Interviewer: This site on a Mycolicibacterium ATP-dependent DNA ligase mixes charged side chains, small nonpolar ones and exposed backbone. How does an antibody Fv compete with water for such a surface?

The target sequence is: MRATTEAVIVGAFAGHRGEVGTLVLAAHDEAGQLVLLGQVGTGFSGAERRRLATLLAGTEVSAPPVAVGASMSGVQWFKPRYVGEVAYREYHAGKGLRHASWKGLRSEPASGVCLPRDAGAAPG

The starting Fv is: VH: QVQLQQSGPELVRPGASVKISCKASGYTFTKYAMNWVKQRPGQGLEWIGWIAAYSDDTKYNEKFKGKATLTVDKSSSTAFMQLSSLTSEDSAVYFCATILSDGREYWGQGTTVTVSS VL: DIVMTQAAFSNPVTLGTSASISCRSSKSLDDSNYPTSLYWYLQRPGQSPQLLIYRISNRASGVPDRFSGSGSGTDFALRISRVEAEDVGVYYCGQIYRMSITFGTGTKLELK

A model of the two together, with the target as the first chain:
Amino acid sequence: MRATTEAVIVGAFAGHRGEVGTLVLAAHDEAGQLVLLGQVGTGFSGAERRRLATLLAGTEVSAPPVAVGASMSGVQWFKPRYVGEVAYREYHAGKGLRHASWKGLRSEPASGVCLPRDAGAAPG
Amino acid sequence: QVQLQQSGPELVRPGASVKISCKASGYTFTKYAMNWVKQRPGQGLEWIGWIAAYSDDTKYNEKFKGKATLTVDKSSSTAFMQLSSLTSEDSAVYFCATILSDGREYWGQGTTVTVSS
Amino acid sequence: DIVMTQAAFSNPVTLGTSASISCRSSKSLDDSNYPTSLYWYLQRPGQSPQLLIYRISNRASGVPDRFSGSGSGTDFALRISRVEAEDVGVYYCGQIYRMSITFGTGTKLELK
Repeated sequence: MRATTEAVIVGAFAGHRGEVGTLVLAAHDEAGQLVLLGQVGTGFSGAERRRLATLLAGTEVSAPPVAVGASMSGVQWFKPRYVGEVAYREYHAGKGLRHASWKGLRSEPASGVCLPRDAGAAPG
Repeated sequence: QVQLQQSGPELVRPGASVKISCKASGYTFTKYAMNWVKQRPGQGLEWIGWIAAYSDDTKYNEKFKGKATLTVDKSSSTAFMQLSSLTSEDSAVYFCATILSDGREYWGQGTTVTVSS
Repeated sequence: DIVMTQAAFSNPVTLGTSASISCRSSKSLDDSNYPTSLYWYLQRPGQSPQLLIYRISNRASGVPDRFSGSGSGTDFALRISRVEAEDVGVYYCGQIYRMSITFGTGTKLELK
């Protein structure tokens, strides 16, 4: 069963010319801290990837707005402004989204985007 | 050591606006959201909203949209709340509060706003 | 729209006895794709609220182990073993859900 969640775009890998590749996503924890949610590399058309490249231009930043590991080399980072929706199977804190698929941009403010339930958390 | 120091008490006329401040120290101001809470005399706590200091994004309790406006000044690590079109219903103590990770949480001392004719 | 309900008063408390304060949510905290967190606060007379319990049952730093939280679904409780004079005040539950906070109505604990 696939759930969906809102996610803040905080980075992208390079794609084909004029396009974004895989997006790097974040969401807020309970303290309002922006944390890594995962990545999404599928569910885009080429036209959509070009539109995202244009939209995210001008919001570039040199340092990631979230804590990241070494495997994030090659990412262009962005101000955490734009929100999209992704479908996914599970979210695991510290590991991210499994099987994420892009569902489009949303108009939700980034401040309202929170982490989904951690599938690794013990049931109550 | 974390501190949230709020501005002093305000006595204001109906229909006016007031802006109260909350100066943060002892933690990375831009990493965490600042919450604002209202408490009328002898009554409970009401969440007003929060502001993400890193992006200026806000989220408001629907009851306070149009009443409260939250802002930050990153250079002074200070959060602000402006209350507009004041009425007697706005007379209250207002707190700022921040939740840090792992159950650490800090509250300002409160700012009393009194709306009187 | 989530409503958190508490009785306005607990029974008057004798020092050294136990007290229990209940909090009821209008919606189950277990049914969403998003986590919910239930917090407990004490506001002593003339003071700011103080966090006691976060995420249902975890004591905040510096909070004595005589405070414990429990519950699930719509029903939650704060228990105070061996009540001390410093425990007098108003206890609020609070829920964080999708970055929104809802406070309970508050329960006043007084000494006999």

Designer: It needs to match both shape and polarity. All structures and binding effects here are computed estimates that only experiments could confirm. H: and L: mark the binder's heavy and light chains, target residues have no prefix, and numbering is sequential along each chain.

Interviewer: The first trial puts phenylalanine in place of L:Ser32 and histidine in place of L:Tyr34, in CDR-L1. Both original backbones hydrogen-bond to Arg117, and the tyrosine also bonds to Thr5 and lies against Cys114, Leu115 and Pro116. What's the effect on binding?

Designer: Negative, by prediction. Phenylalanine keeps the backbone bond, but histidine retains only the Cys114 contact. Those losses may matter, though neither swap is tested alone. The starting design remains the current lead.

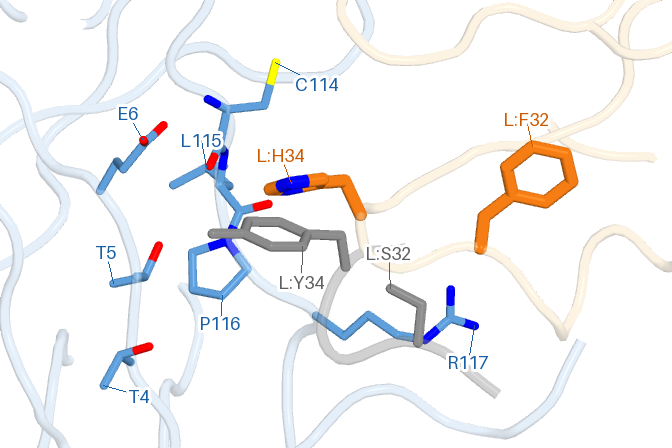
Phenylalanine in place of L:Ser32 and histidine in place of L:Tyr34, with old side chains gray, new ones orange, and target residues including Thr5, Cys114 and Arg117 blue. Dashes in these pictures mark polar contacts in a single prediction; the description keeps to bonds found in a majority of the models.

Interviewer: L:Asn33 hydrogen-bonds to Tyr88 and the backbones of Thr4 and Arg117. With histidine in its place, is binding tightened or loosened?

Designer: Loosened, by the look of the model. Histidine keeps the Arg117 bond, bonds to Thr5 and touches Pro116. But the Thr4 and Tyr88 bonds go, and both neighboring residues lose a hydrogen bond, suggesting that the ring unsettles the loop.

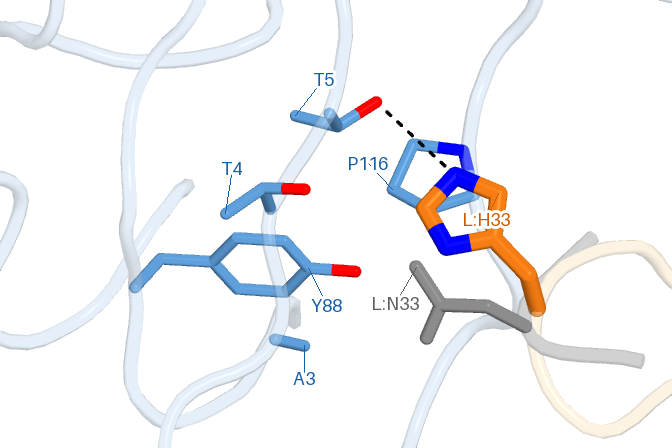
Histidine in place of L:Asn33, with Thr4, Thr5, Tyr88 and Pro116.

Interviewer: Further along CDR-L1, L:Ser37 hydrogen-bonds to Glu30. In which direction does tyrosine in its place push binding?

Designer: Upward, in the prediction, so this becomes the current lead. Tyrosine rests against Glu30, and its broad ring probably offers more than serine's single bond. Heavy-chain contacts also shift, so the gain may not be wholly local.

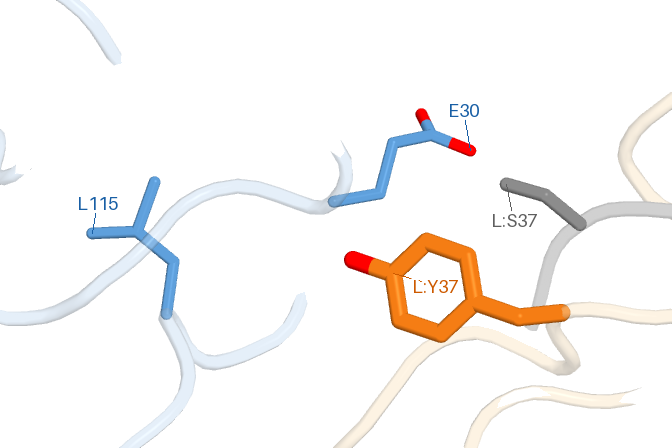
Tyrosine in place of L:Ser37, with Glu30 and Leu115.

Interviewer: Take glutamate in place of H:Ile99, which touches Ala31 from CDR-H3, and phenylalanine in place of L:Tyr39, which hydrogen-bonds to Glu30 from CDR-L1. Is binding impaired, preserved or enhanced?

Designer: Severely impaired, the prediction says, and no reliable bound arrangement emerges. One swap brings negative charge toward Glu30 while the other removes a hydroxyl that bonds to it. Either could be responsible.

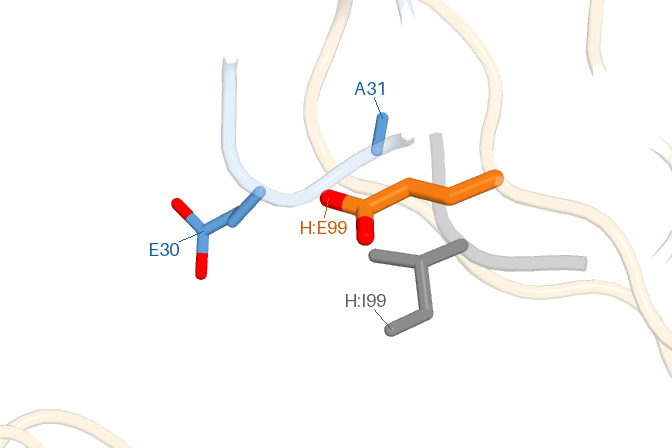
Glutamate in place of H:Ile99, overlaid on the earlier pose, with Glu30 and Ala31.

Interviewer: In CDR-L2, L:Arg55 forms a salt bridge with Glu30. Is the variant with histidine in its place better or worse at binding than the current lead?

Designer: It is predicted to be far worse, with no dependable placement on the target. Histidine is shorter and mostly neutral, so it probably cannot sustain the bridge.

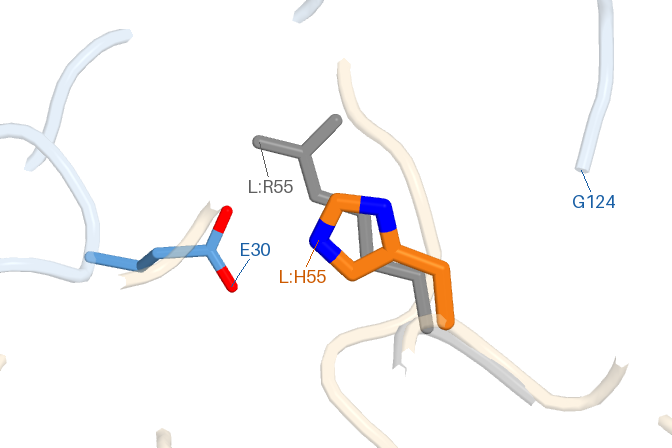
Histidine in place of L:Arg55, overlaid on the earlier pose, with Glu30 and Gly124.

Interviewer: Evaluate lysine in place of L:Asn33, which in the current lead bonds to the backbones of Thr4 and Arg117.

Designer: It is expected to outperform the current lead, and it carries forward. Lysine gives up the Arg117 bond but hydrogen-bonds to both the backbone and side chain of Thr4. A long, flexible donor may reach this strand more comfortably than asparagine or histidine.

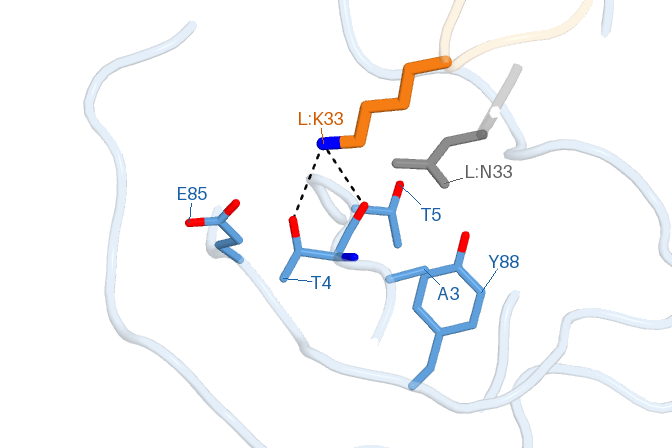
Lysine in place of L:Asn33, with Thr4, Glu85 and Tyr88.

Interviewer: What's the effect of aspartate in place of L:Lys33, with its two bonds to Thr4?

Designer: Strongly negative in the prediction, which settles on no trustworthy complex. Aspartate's side chain cannot donate hydrogen bonds as lysine does, and its charge may sit badly near Glu85.

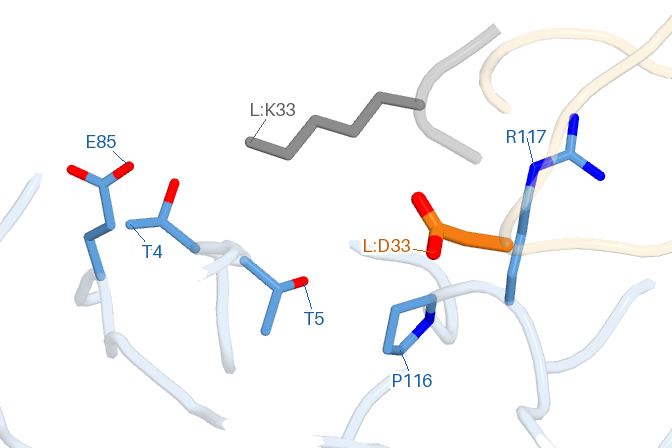
Aspartate in place of L:Lys33, overlaid on the earlier pose, with Thr4 and Glu85.

Interviewer: In CDR-L3, L:Met99 nestles against His28, Gly112 and Cys114. With alanine in its place, is binding tightened or loosened?

Designer: Greatly loosened, as modelled. Alanine only grazes Ser111, Gly112 and Cys114, and no longer reaches His28. Methionine's long nonpolar chain apparently fills a space that a methyl group cannot.

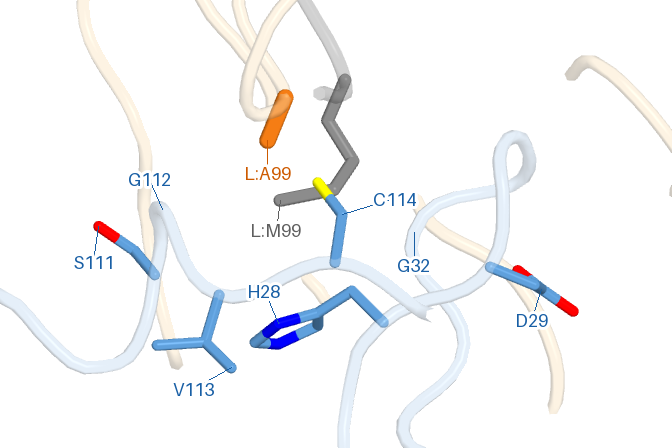
Alanine in place of L:Met99, with His28, Gly112 and Cys114.

Interviewer: L:Tyr37 lies against Glu30. In which direction does glutamate in its place push binding?

Designer: Sharply downward, by prediction, leaving the binding geometry uncertain. The swap removes the ring and probably sets two negative charges side by side.

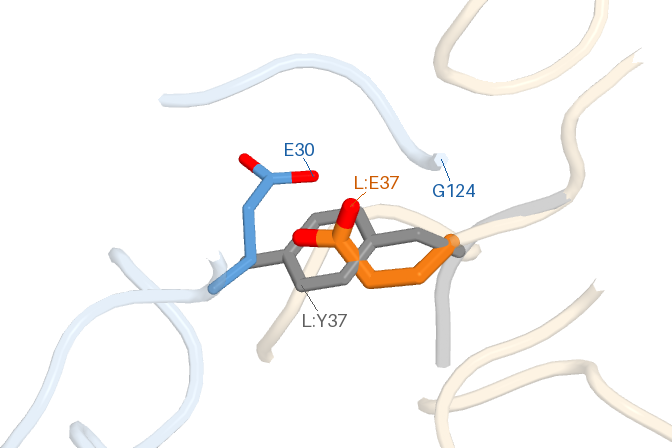
Glutamate in place of L:Tyr37, overlaid on the earlier pose, with Glu30 and Gly124.

Interviewer: This trial pairs histidine in place of L:Tyr37, beside Glu30, with lysine in place of L:Ile56, which touches Gly124 from CDR-L2. Is binding impaired, preserved or enhanced?

Designer: Impaired, according to the model. Histidine still leans on Glu30, and lysine hydrogen-bonds to the Gly124 backbone. The smaller ring or the loss of isoleucine's nonpolar contact could account for the decline.

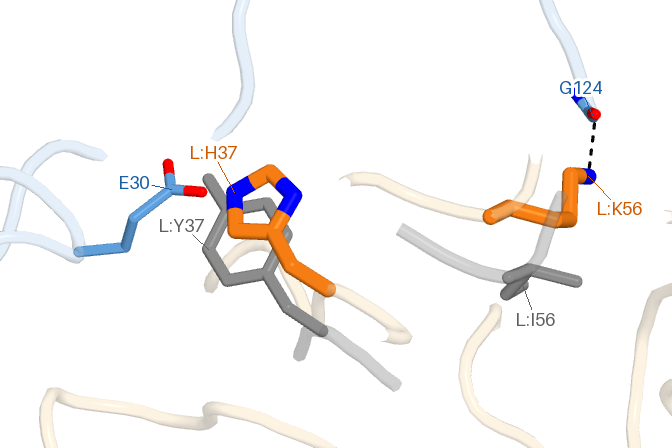
Histidine in place of L:Tyr37 and lysine in place of L:Ile56, with Glu30 and Gly124.

Interviewer: Now take serine in place of L:Tyr37 and arginine in place of L:Ile96 in CDR-L3. The tyrosine presses against Glu30, while the isoleucine just brushes it. Is this variant better or worse at binding?

Designer: Far worse, as computed. Neither new residue holds a consistent target contact. The salt bridge from L:Arg55 and the backbone bond between H:Ala33 and Ala31 disappear, while negatively charged H:Asp102 comes close to Glu30. Despite the added positive charge, the pair seems to disrupt the fit around this loop.

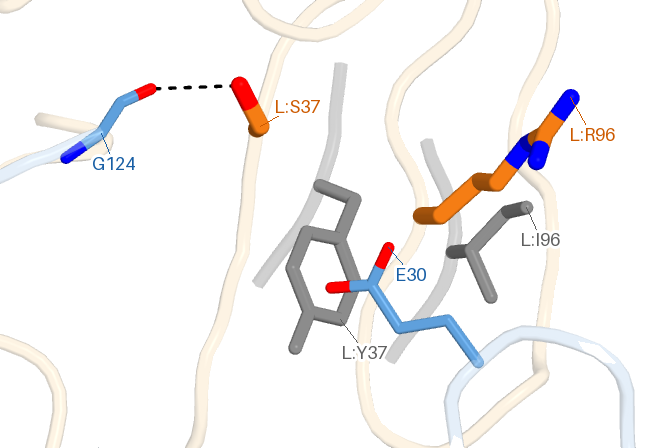
Serine in place of L:Tyr37 and arginine in place of L:Ile96, with Glu30 and Gly124.

Interviewer: Evaluate asparagine in place of L:Tyr37, a single swap at that same Glu30 contact.

Designer: It is predicted to underperform the current lead by a wide margin. Asparagine scarcely reaches Glu30, while L:Pro35 loses contact with Pro116 and L:Ile56 with Gly124. This suggests that tyrosine's bulk also supports the surrounding interface.

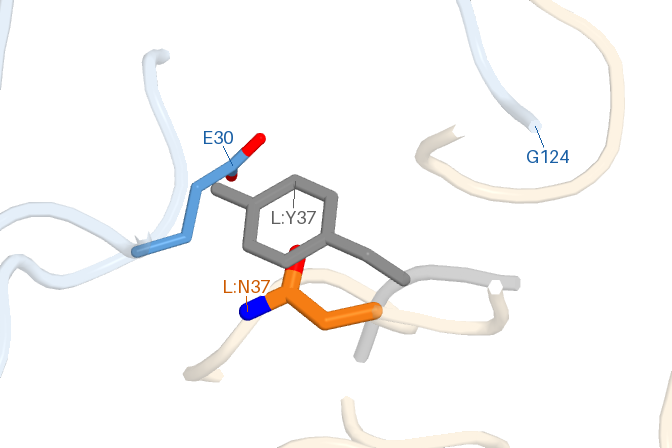
Asparagine in place of L:Tyr37, with Glu30 and Gly124.

Interviewer: Consider serine in place of H:Ile99, which contacts Ala31, with glutamate in place of L:Asp30, which skims Arg117 from CDR-L1. What's the effect?

Designer: Negative, by prediction. Serine still touches Ala31, the glutamate finds no lasting partner, and H:Tyr54 loses its contacts with His28 and Leu34. A nonpolar side chain may suit Ala31's methyl group better, but the two swaps cannot be separated.

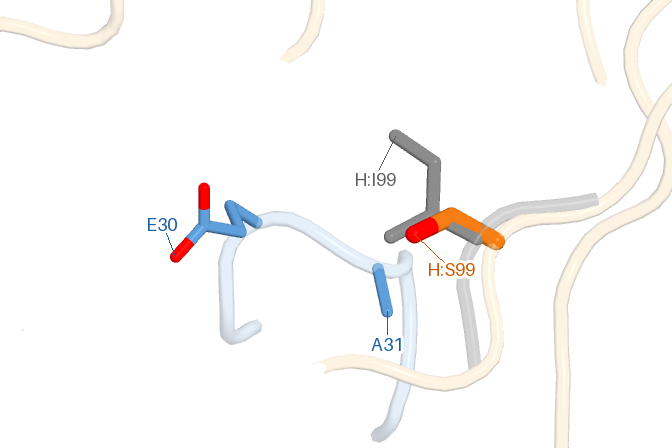
Serine in place of H:Ile99, with Glu30 and Ala31.

Interviewer: H:Ala52 in CDR-H2 has no consistent target contact, and L:Leu29 in CDR-L1 only grazes Arg117. With leucine in place of H:Ala52 and glutamine in place of L:Leu29, is binding tightened or loosened?

Designer: Tightened, by the look of the model, and both swaps join the current lead. The new leucine fits against His28, Gly32 and Ser111, while glutamine makes no stable contact. Filling that space is a plausible reason, but L:Lys33 and L:Tyr34 also gain backbone bonds to Arg117, so glutamine may help indirectly.

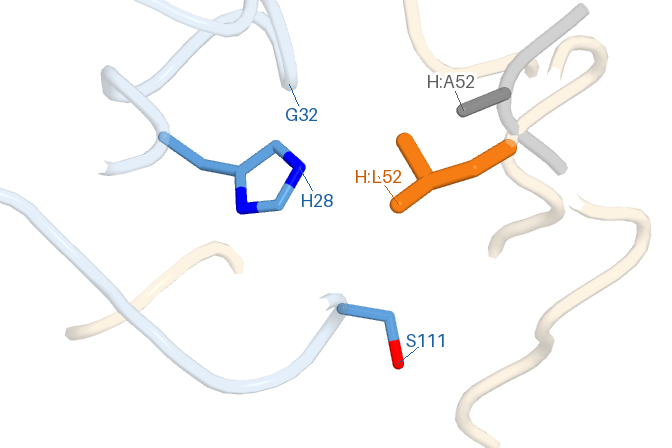
Leucine in place of H:Ala52, with His28, Gly32 and Ser111.

Interviewer: Nearby, H:Tyr54 hydrogen-bonds to His28 and rests on Pro80. In which direction does arginine in its place push binding?

Designer: Downward, in the prediction. Arginine bonds to His28 and the Gly32 backbone, but the Pro80 contact goes, as does the bond from H:Asp57 to Ser111. An aromatic ring against proline may be worth more than the new polar contact.

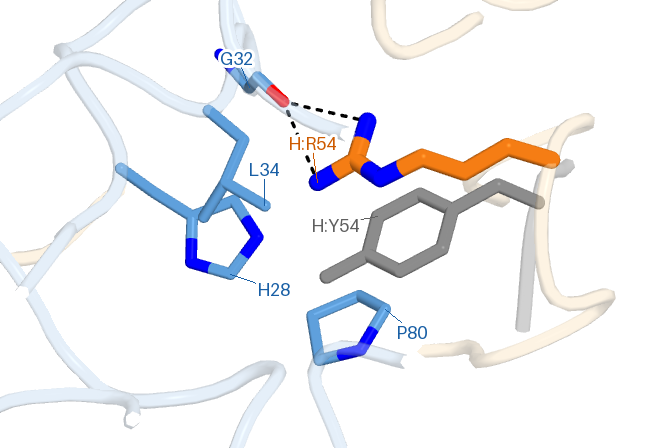
Arginine in place of H:Tyr54, with His28, Gly32 and Pro80.

Interviewer: L:Tyr34 covers Cys114, Leu115 and Pro116, and its backbone bonds to Arg117. With valine in its place, is binding impaired, preserved or enhanced?

Designer: Roughly preserved, as computed, so the current lead keeps tyrosine. Valine makes only glancing contacts, but H:Ser101 gains hydrogen bonds to Asp29 and Gln33, and L:Ile96 settles against Glu30. Those gains may compensate, since the local contacts alone don't explain the result.

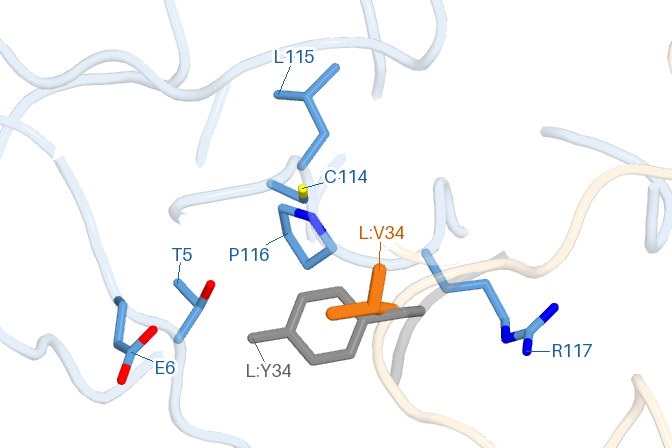
Valine in place of L:Tyr34, with Cys114, Leu115, Pro116 and Arg117.

Interviewer: Evaluate glutamine in place of H:Asp57, which touches and hydrogen-bonds to Ser111 from CDR-H2, together with threonine in place of L:Arg98, which brushes Gly112 and Cys114 from CDR-L3.

Designer: It is expected to fall far below the current lead, and no convincing bound structure appears. Disturbing the Ser111 bond or removing arginine's charge could matter, but the cause is unresolved.

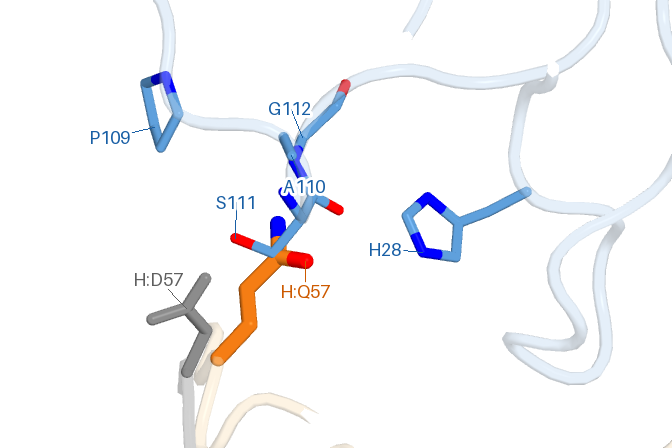
Glutamine in place of H:Asp57, overlaid on the earlier pose, with His28, Ser111 and Gly112.

Interviewer: Which design comes out best overall?

Designer: The one carrying L:Tyr37, L:Lys33, H:Leu52 and L:Gln29. It is predicted to bind far better than the starting design, with a confidently modelled interface.

Its sequence is: VH: QVQLQQSGPELVRPGASVKISCKASGYTFTKYAMNWVKQRPGQGLEWIGWILAYSDDTKYNEKFKGKATLTVDKSSSTAFMQLSSLTSEDSAVYFCATILSDGREYWGQGTTVTVSS VL: DIVMTQAAFSNPVTLGTSASISCRSSKSQDDSKYPTYLYWYLQRPGQSPQLLIYRISNRASGVPDRFSGSGSGTDFALRISRVEAEDVGVYYCGQIYRMSITFGTGTKLELK

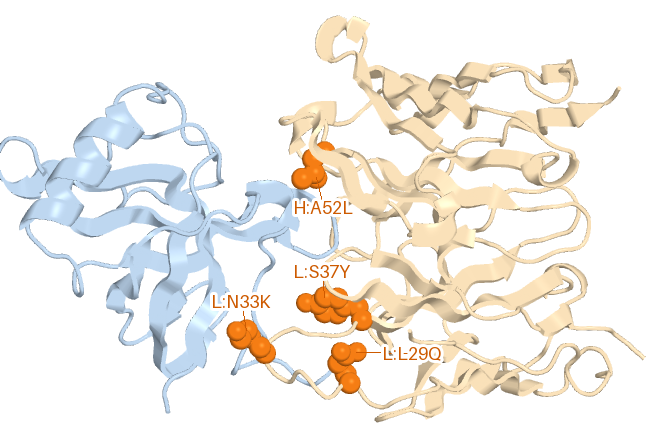
The whole final complex, with the target pale blue, the binder pale orange and side chains that differ from the start as orange spheres.

Interviewer: What does this target want from a binder?

Designer: The predictions favor a close fit around the loop bearing Glu30 and Ala31. That means a large aromatic ring at L:Tyr37 and a long positive side chain at L:Arg55. Paired swaps also suggest keeping the hydroxyl of L:Tyr39 and the nonpolar bulk of H:Ile99.

Around His28, they favor space-filling side chains: L:Met99 reaching Cys114, H:Tyr54 against Pro80, and probably H:Leu52, with H:Asp57 bonding to Ser111 alongside. Thr4 is best served by the flexible donor L:Lys33, whereas the ring of L:Tyr34 appears replaceable by valine despite its broad contact.

They argue against acidic residues in place of L:Lys33 or L:Tyr37, small side chains in place of L:Tyr37 or L:Met99, and swaps that cost Glu30 its salt bridge.